The target is an ABM domain-containing protein with this sequence: MYAALVTLTIDPAQAPAAAAALMDDILPRIRSAPGFLTGYWLEPVDGRGFSMTVFETEEQAHAATPPAVGWTAPGVTIESVEFRRVAVAVP

The starting binder is a nanobody (VHH) with this sequence: QLQLVESGGGLVQAGGSMRLSCAASGSGTTVEGGWHRQAPGKQRELVAAINWIWTHYDDSVKGRFTISRDNTKNTVYLQMNSLKVEDTAVYYCARLKVSGQPETYWGQGTQVTVSS

Backbone model:
């Protein structure tokens, strides 16, 4: 199991549009990605967002995660992307 | 190891079109492909990237460039339309392979020159 860790910033003026793009476009794409297991999109604090998505393999995590400098929605800037092997998962 | 064969490029008049190709040969598949470009005296910048789900374009090329892939040929393409003098650069193909460790493979670079 591999996790993709994404930090991002959200323009406050575009926050409603960013939330709509997440729910209507981004989530359906990620949920149908090969090897997708689960994901968490944390509530932003001071315009800073964080998500963790988990896949069966490292290849699948890389293939389904936007590039570090890429845009996924209006008003959203990806600041960092990291990939980590999940050492322990507890239901 | 992965070997990259870049093709396309050359001289074109402003407003013209050009297609770059990046074929990969060797063991394994890549999960991401893309192009970076470097103009004289400038830093290398990401132009476009594609993986299994996402495409990304730099703002300066949106609506003019299209990245695509052909999995049967293990090839990534960059279609460049409405070319501007500012697009003049060396274009480098980049391919990401994930087999154990993530590894980025780079092409040798392809000169694109746009004349006014």
């Amino acid at each position: 199991m591999y996790a993709a860790l994404v930090t991002l910033t959200i323009d406050p003026a575009q926050a409603p549009a960013a939330a709509a793009a997440l729910m209507d476009d981004i989530l359906p794409r990620i949920r149908s990605a090969p090897g997708f297991l689960t994901g968490y999109w944390l509530e932003p604090v001071d315009g800073r967002g964080f998500s963790m998505t988990v896949f069966e393999t490292e290849e699948q995590a890389h293939a389904a995660t936007p590039p570090a400098v890429g845009w996924t929605a209006p008003g959203v800037t990806i600041e960092s992307v990291e990939f980590r092997r999940v050492a322990v998962a507890v239901p | 190891q992965l070997q990259l064969v870049e093709s396309g490029g050359g001289l074109v008049q402003a407003g013209g079109s050009m297609r770059l190709s990046c074929a990969a040969s060797g063991s394994g598949t890549t999960v991401e492909g893309g192009w970076h470009r470097q103009a004289p005296g400038k830093q290398r910048e990401l132009v476009a990237a594609i993986n299994w789900i996402w495409t990304h374009y730099d703002d300066s090329v949106k609506g003019r460039f299209t990245i695509s892939r052909d999995n049967t040929k293990n090839t990534v393409y960059l279609q460049m339309n409405s070319l501007k003098v500012e697009d003049t650069a060396v274009y480098y193909c980049a391919r990401l392979k994930v087999s154990g460790q993530p590894e980025t493979y780079w092409g040798q670079g392809t000169q694109v020159t746009v004349s006014s």

Residues are numbered sequentially along each chain, not by an antibody scheme. All structures and outcomes here are computed rather than measured, so read every effect on binding as a prediction.

The site on the target includes helical residues I26, R29 and I30, a helical stretch from E58 to A64, a loop from T65 to V69, and a strand beginning at G70 and W71. In the starting design, the binder's CDR2 covers much of this surface through N51, W52, I53, W54 and H56. Its V31 in CDR1 and L96, V98 and P102 in CDR3 gather around target E58, E59, H62 and A63.

## Trial 1: positions 53 and 56

Relative to the start, changing I to L at position 53 and H to Y at position 56 greatly strengthens the predicted association. In CDR2, I53 lies against target R29, A33 and A64, whereas L53 meets I30, A33 and A64 and hydrogen-bonds through its backbone to target R29. Y56 gives up the histidine's hydrogen bond to the target W71 backbone, but extends its packing from G70 to A68 and W71. Elsewhere, binder E32 gains target P67, and binder P102 gains target E58.

A closer nonpolar fit is plausible, though neither change can be credited alone. Both enter the working design, the best variant so far.

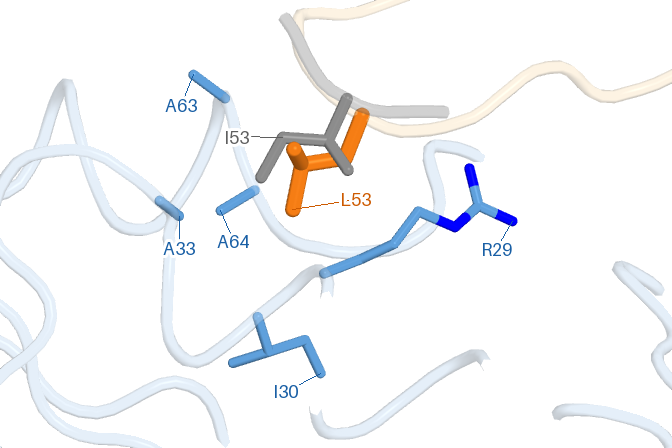
I to L at position 53 beside target R29, I30, A33, A63 and A64, with the old side chain gray, the new one orange and target residues blue. Only one of the repeated predictions is pictured each time, with dashes for its possible hydrogen bonds; the text counts only contacts that most of the models share.

## Trial 2: position 32

For E to F at position 32, the predicted result is a large loss of binding relative to the working design. E32, in CDR1, rests against target P67, but the phenylalanine variant cannot be placed reliably on the target. A ring might be expected to suit proline, so the contacts do not explain the loss. E32 stays.

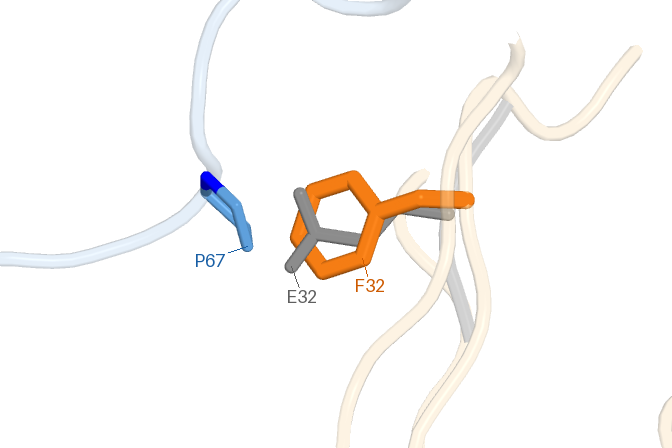
E to F at position 32, beside target P67.

## Trial 3: position 51

In this model, N to D at position 51 appears to leave the nanobody far worse at binding. N51, in CDR2, hydrogen-bonds to the backbone of target H62, A63 and T65 and packs against A63. With aspartate, no convincing complex emerges. Aspartate has a similar shape but lacks the amide donor, and would probably point a negative charge at backbone carbonyls. N51 is kept.

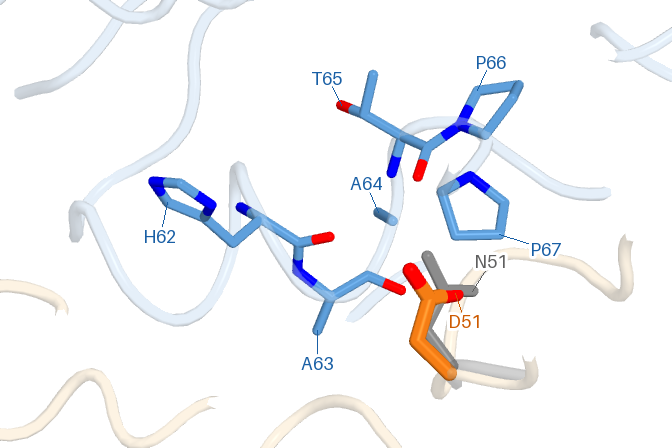
N to D at position 51, overlaid on the earlier pose beside target H62 through P67.

## Trial 4: position 103

Introduced into the working design, E to R at position 103 produces a loss in predicted binding. Neither residue at this CDR3 position touches the target consistently, although binder Y56 loses its contact with target G70. The charge reversal may act indirectly through loop shape, but the contacts leave the cause open. E103 remains.

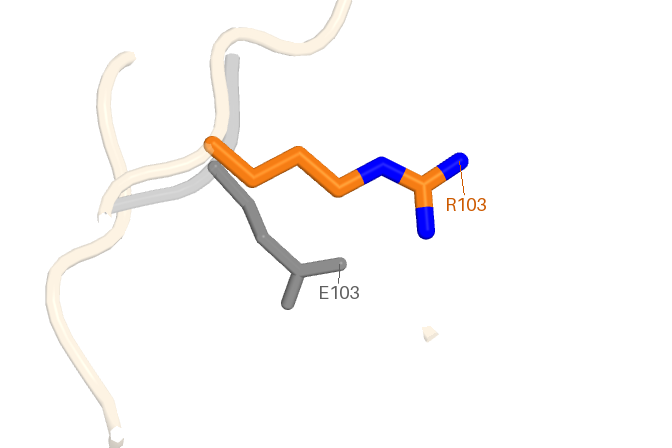
E to R at position 103, with no target residue near enough to draw.

## Trial 5: positions 56 and 100

The computed effect on binding of Y to F at position 56, together with G to R at position 100, is negative. F56 keeps target A68 and W71 but loses G70. In CDR3, position 100 only grazes target E58, as glycine or arginine. Binder W52 gains target E59 and binder W54 gains target P67, without making up the difference. The missing hydroxyl or the loss of glycine's flexibility could be responsible, and neither change is retained.

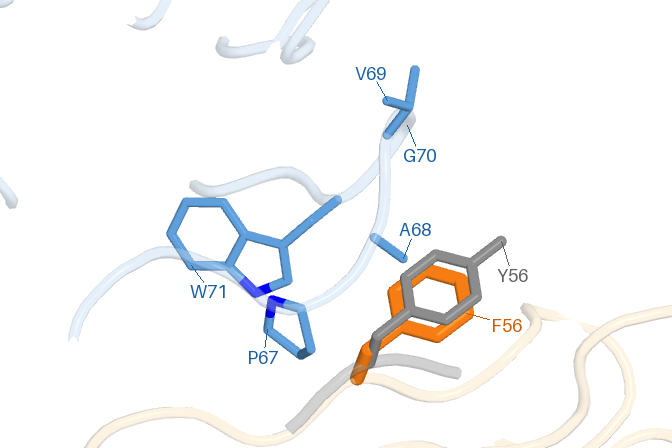
Y to F at position 56, beside target P67 through W71.

## Trial 6: position 29

Relative to the working design, T to R at position 29 strengthens the predicted association. In CDR1, threonine scarcely reaches target E59, while arginine forms a salt bridge with it. Binder W52 also picks up contact with that glutamate. The longer, positive side chain likely supplies both the reach and the charge this acidic spot favors. The change is carried forward.

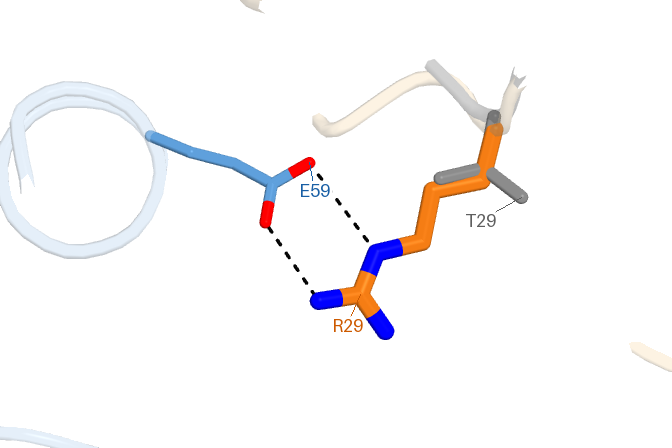
T to R at binder position 29, beside target E59.

## Trial 7: position 52

For W to D at position 52, the modeled result is a gain in binding over the working design. The CDR2 tryptophan spreads across target P34, E59, Q60 and A63. Aspartate keeps only the packing and backbone-to-backbone hydrogen bond with A63, and binder N51 loses its own bond to that residue.

The contacts do not explain the gain. Perhaps a smaller side chain lets the loop settle with less strain. D52 joins the working design.

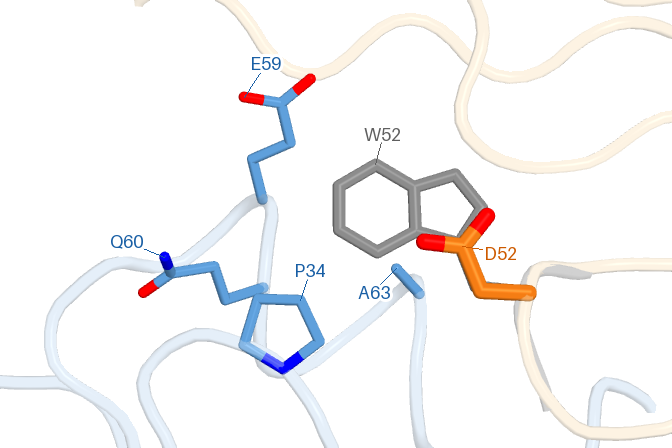
W to D at position 52, beside target P34, E59, Q60 and A63.

## Trial 8: positions 32 and 102

In this model, E to Y at position 32 with P to A at position 102 leaves binding about the same. Y32 preserves the contact with target P67, while A102 only brushes target E58 and H62, where proline sits snugly. Binder W54 gains target P67, and binder V98 loses target H62.

The changes could each be neutral or could offset one another. In this setting at least, position 32 accepts a ring, so bulk alone is an unlikely explanation for trial 2. Neither change is adopted.

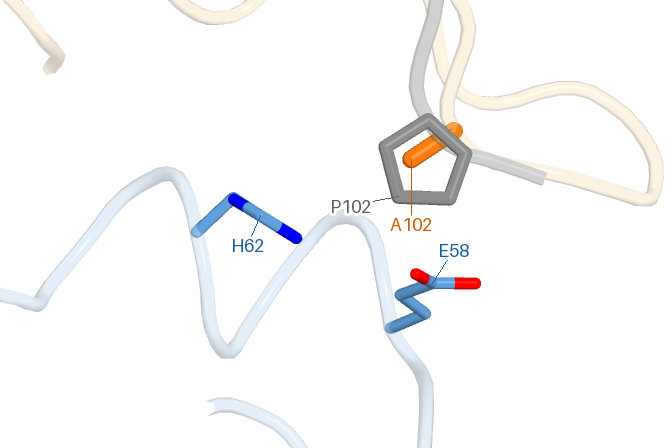
P to A at position 102, beside target E58 and H62.

## Trial 9: position 55

Introduced into the working design, T to A at position 55 produces essentially no net change in predicted binding. This CDR2 residue hydrogen-bonds to target W71 through its backbone in both versions, which probably explains why trimming the side chain matters little. Binder Y56 gains target P67, while binder L53 stops packing against target R29. T55 stays.

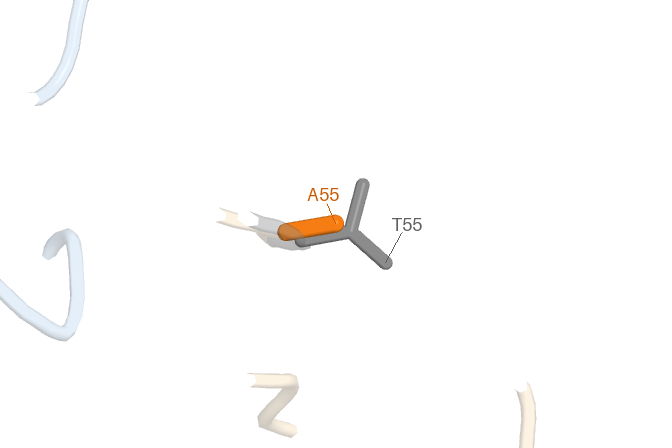
T to A at position 55, with no target residue close enough to be shown.

## Trial 10: position 51

The predicted effect of N to L at position 51 on binding is strongly negative. N51 now hydrogen-bonds to the backbone of target H62 and T65, and the leucine variant finds no dependable binding position. Leucine is uncharged, so repulsion cannot account for both replacements. Their shared lack of a side-chain hydrogen-bond donor is the likelier cause. N51 is retained.

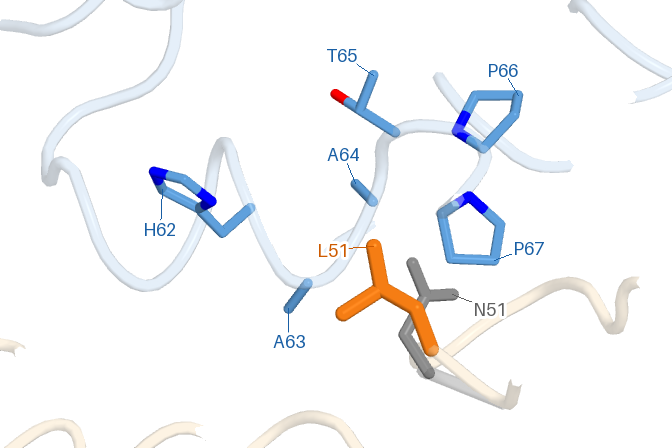
N to L at position 51, overlaid on the earlier pose beside target H62 through P67.

## Trial 11: position 31

Relative to the working design, V to L at position 31 greatly weakens the modeled association. V31 sits against target E59 and A63, and with leucine the binder's placement becomes uncertain. Both residues are hydrophobic, which suggests that the space beside this helix suits valine's shorter shape. V31 stays.

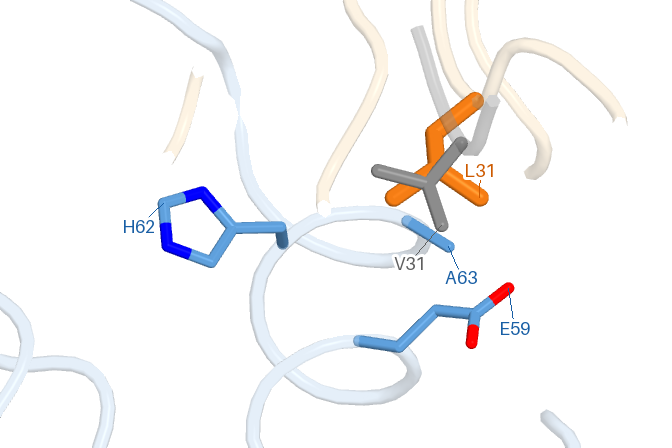
V to L at position 31, beside target E59, H62 and A63.

## Trial 12: position 54

For W to G at position 54, the computed result is a large loss of binding. W54 nestles among target I26, R29, I30, T65, P66 and W71 and hydrogen-bonds to the backbone of A64. The glycine variant yields no trustworthy complex, presumably because it lacks the broad indole that bridges the target's helix, loop and strand. W54 is kept.

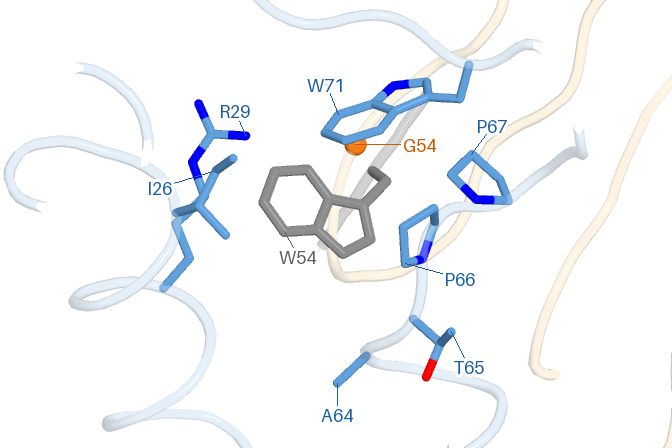
W to G at position 54, among target I26, R29, A64 through P67, and W71.

## Trial 13: position 102

In this model, P to Y at position 102 appears to leave the nanobody far worse at binding. Proline lies against target E58 and H62, whereas the tyrosine variant has no well-defined placement. Since alanine is tolerated alongside Y32 in trial 8, crowding seems more likely than a strict need for proline. P102 remains.

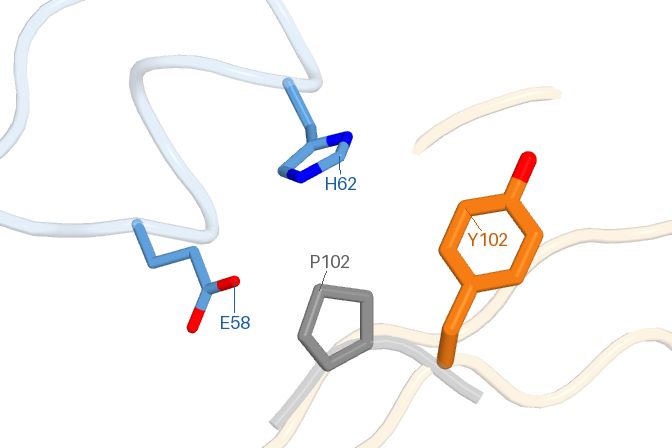
P to Y at position 102, beside target E58 and H62.

## Trial 14: position 51

Introduced into a working design that now carries R29 and D52, N to D at position 51 again produces a large loss in predicted binding. Asparagine bonds to the backbone of target H62 and T65, while aspartate leaves the complex unresolved. The apparent need for an amide donor persists in this background, and N51 stays.

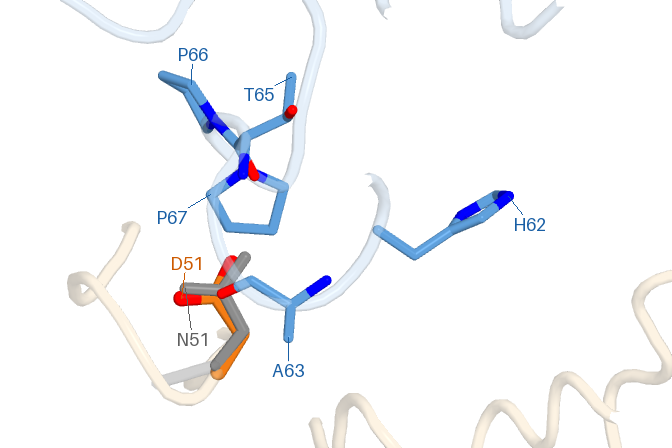
N to D at position 51, overlaid on the earlier pose beside target H62, A63, T65, P66 and P67.

## Trial 15: position 98

The modeled effect of V to K at position 98 on binding is strongly negative. V98, in CDR3, contacts target E58, E59 and H62, and the lysine variant cannot be positioned with confidence. Nearby glutamates might seem to invite a positive charge, but valine probably fits against their nonpolar stems, where a long, charged side chain is hard to accommodate. V98 is retained.

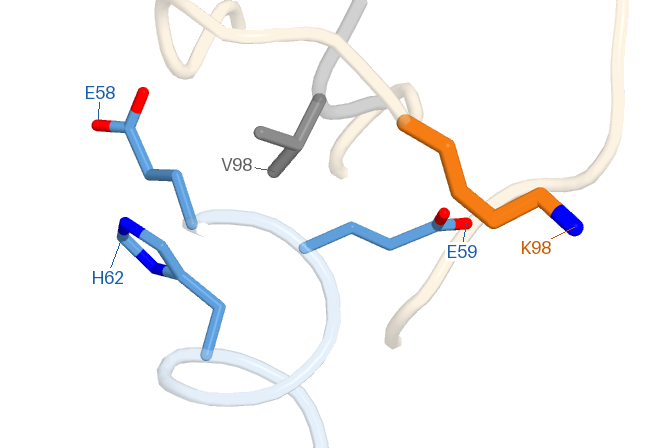
V to K at position 98, overlaid on the earlier pose beside target E58, E59 and H62.

## Trial 16: position 53

Relative to the working design, L to G at position 53 greatly weakens the predicted association. Glycine keeps the backbone hydrogen bond to target R29 but loses leucine's packing against target R29, I30 and A64. Binder W54 gains target P67. The lost nonpolar surface, perhaps with added loop flexibility, is the likely cost. L53 stays.

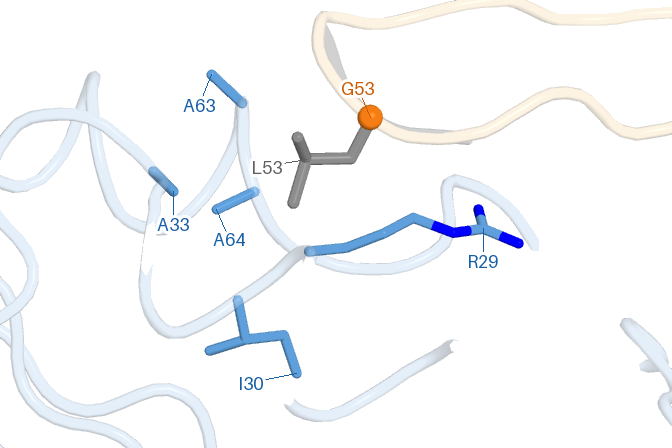
L to G at position 53, beside target R29, I30, A33, A63 and A64.

## The final design and what the target favors

The best design overall is the one from trial 7: QLQLVESGGGLVQAGGSMRLSCAASGSGRTVEGGWHRQAPGKQRELVAAINDLWTYYDDSVKGRFTISRDNTKNTVYLQMNSLKVEDTAVYYCARLKVSGQPETYWGQGTQVTVSS

It differs from the start by carrying R29, D52, L53 and Y56. Its predicted binding is far better, and its interface is modeled with moderate confidence.

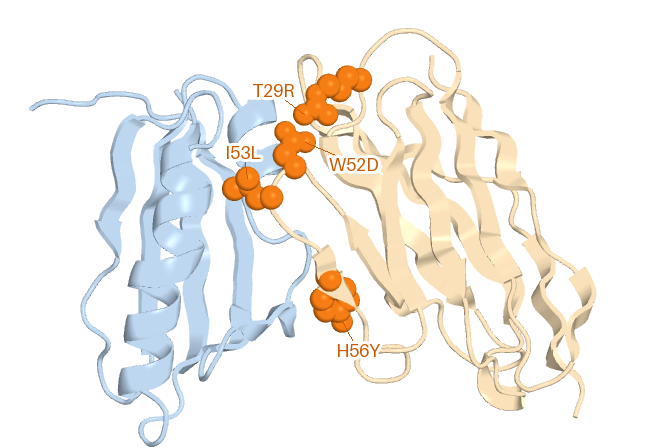
The whole final complex, with the target pale blue, the binder pale orange and side chains that differ from the start shown as orange spheres.

The predictions favor an interface built around the binder's CDR2: an amide donor at 51 for the target backbone, an aliphatic side chain at 53 and tryptophan at 54. Tyrosine at 56 appears to suit target A68, G70 and W71, though it is never tested alone. Positions 52 and 55 hydrogen-bond through their backbones and accept smaller side chains, with aspartate preferred to tryptophan at 52.

Around the target's acidic helix, the predictions favor arginine at binder position 29, reaching target E59, and compact nonpolar residues at binder positions 31, 98 and 102. They argue against enlarging those compact residues, removing the donor at 51, placing glycine at 53 or 54, or using phenylalanine at 32. Positive charge is favored where it makes a salt bridge, and disfavored as lysine at 98 or arginine at 103.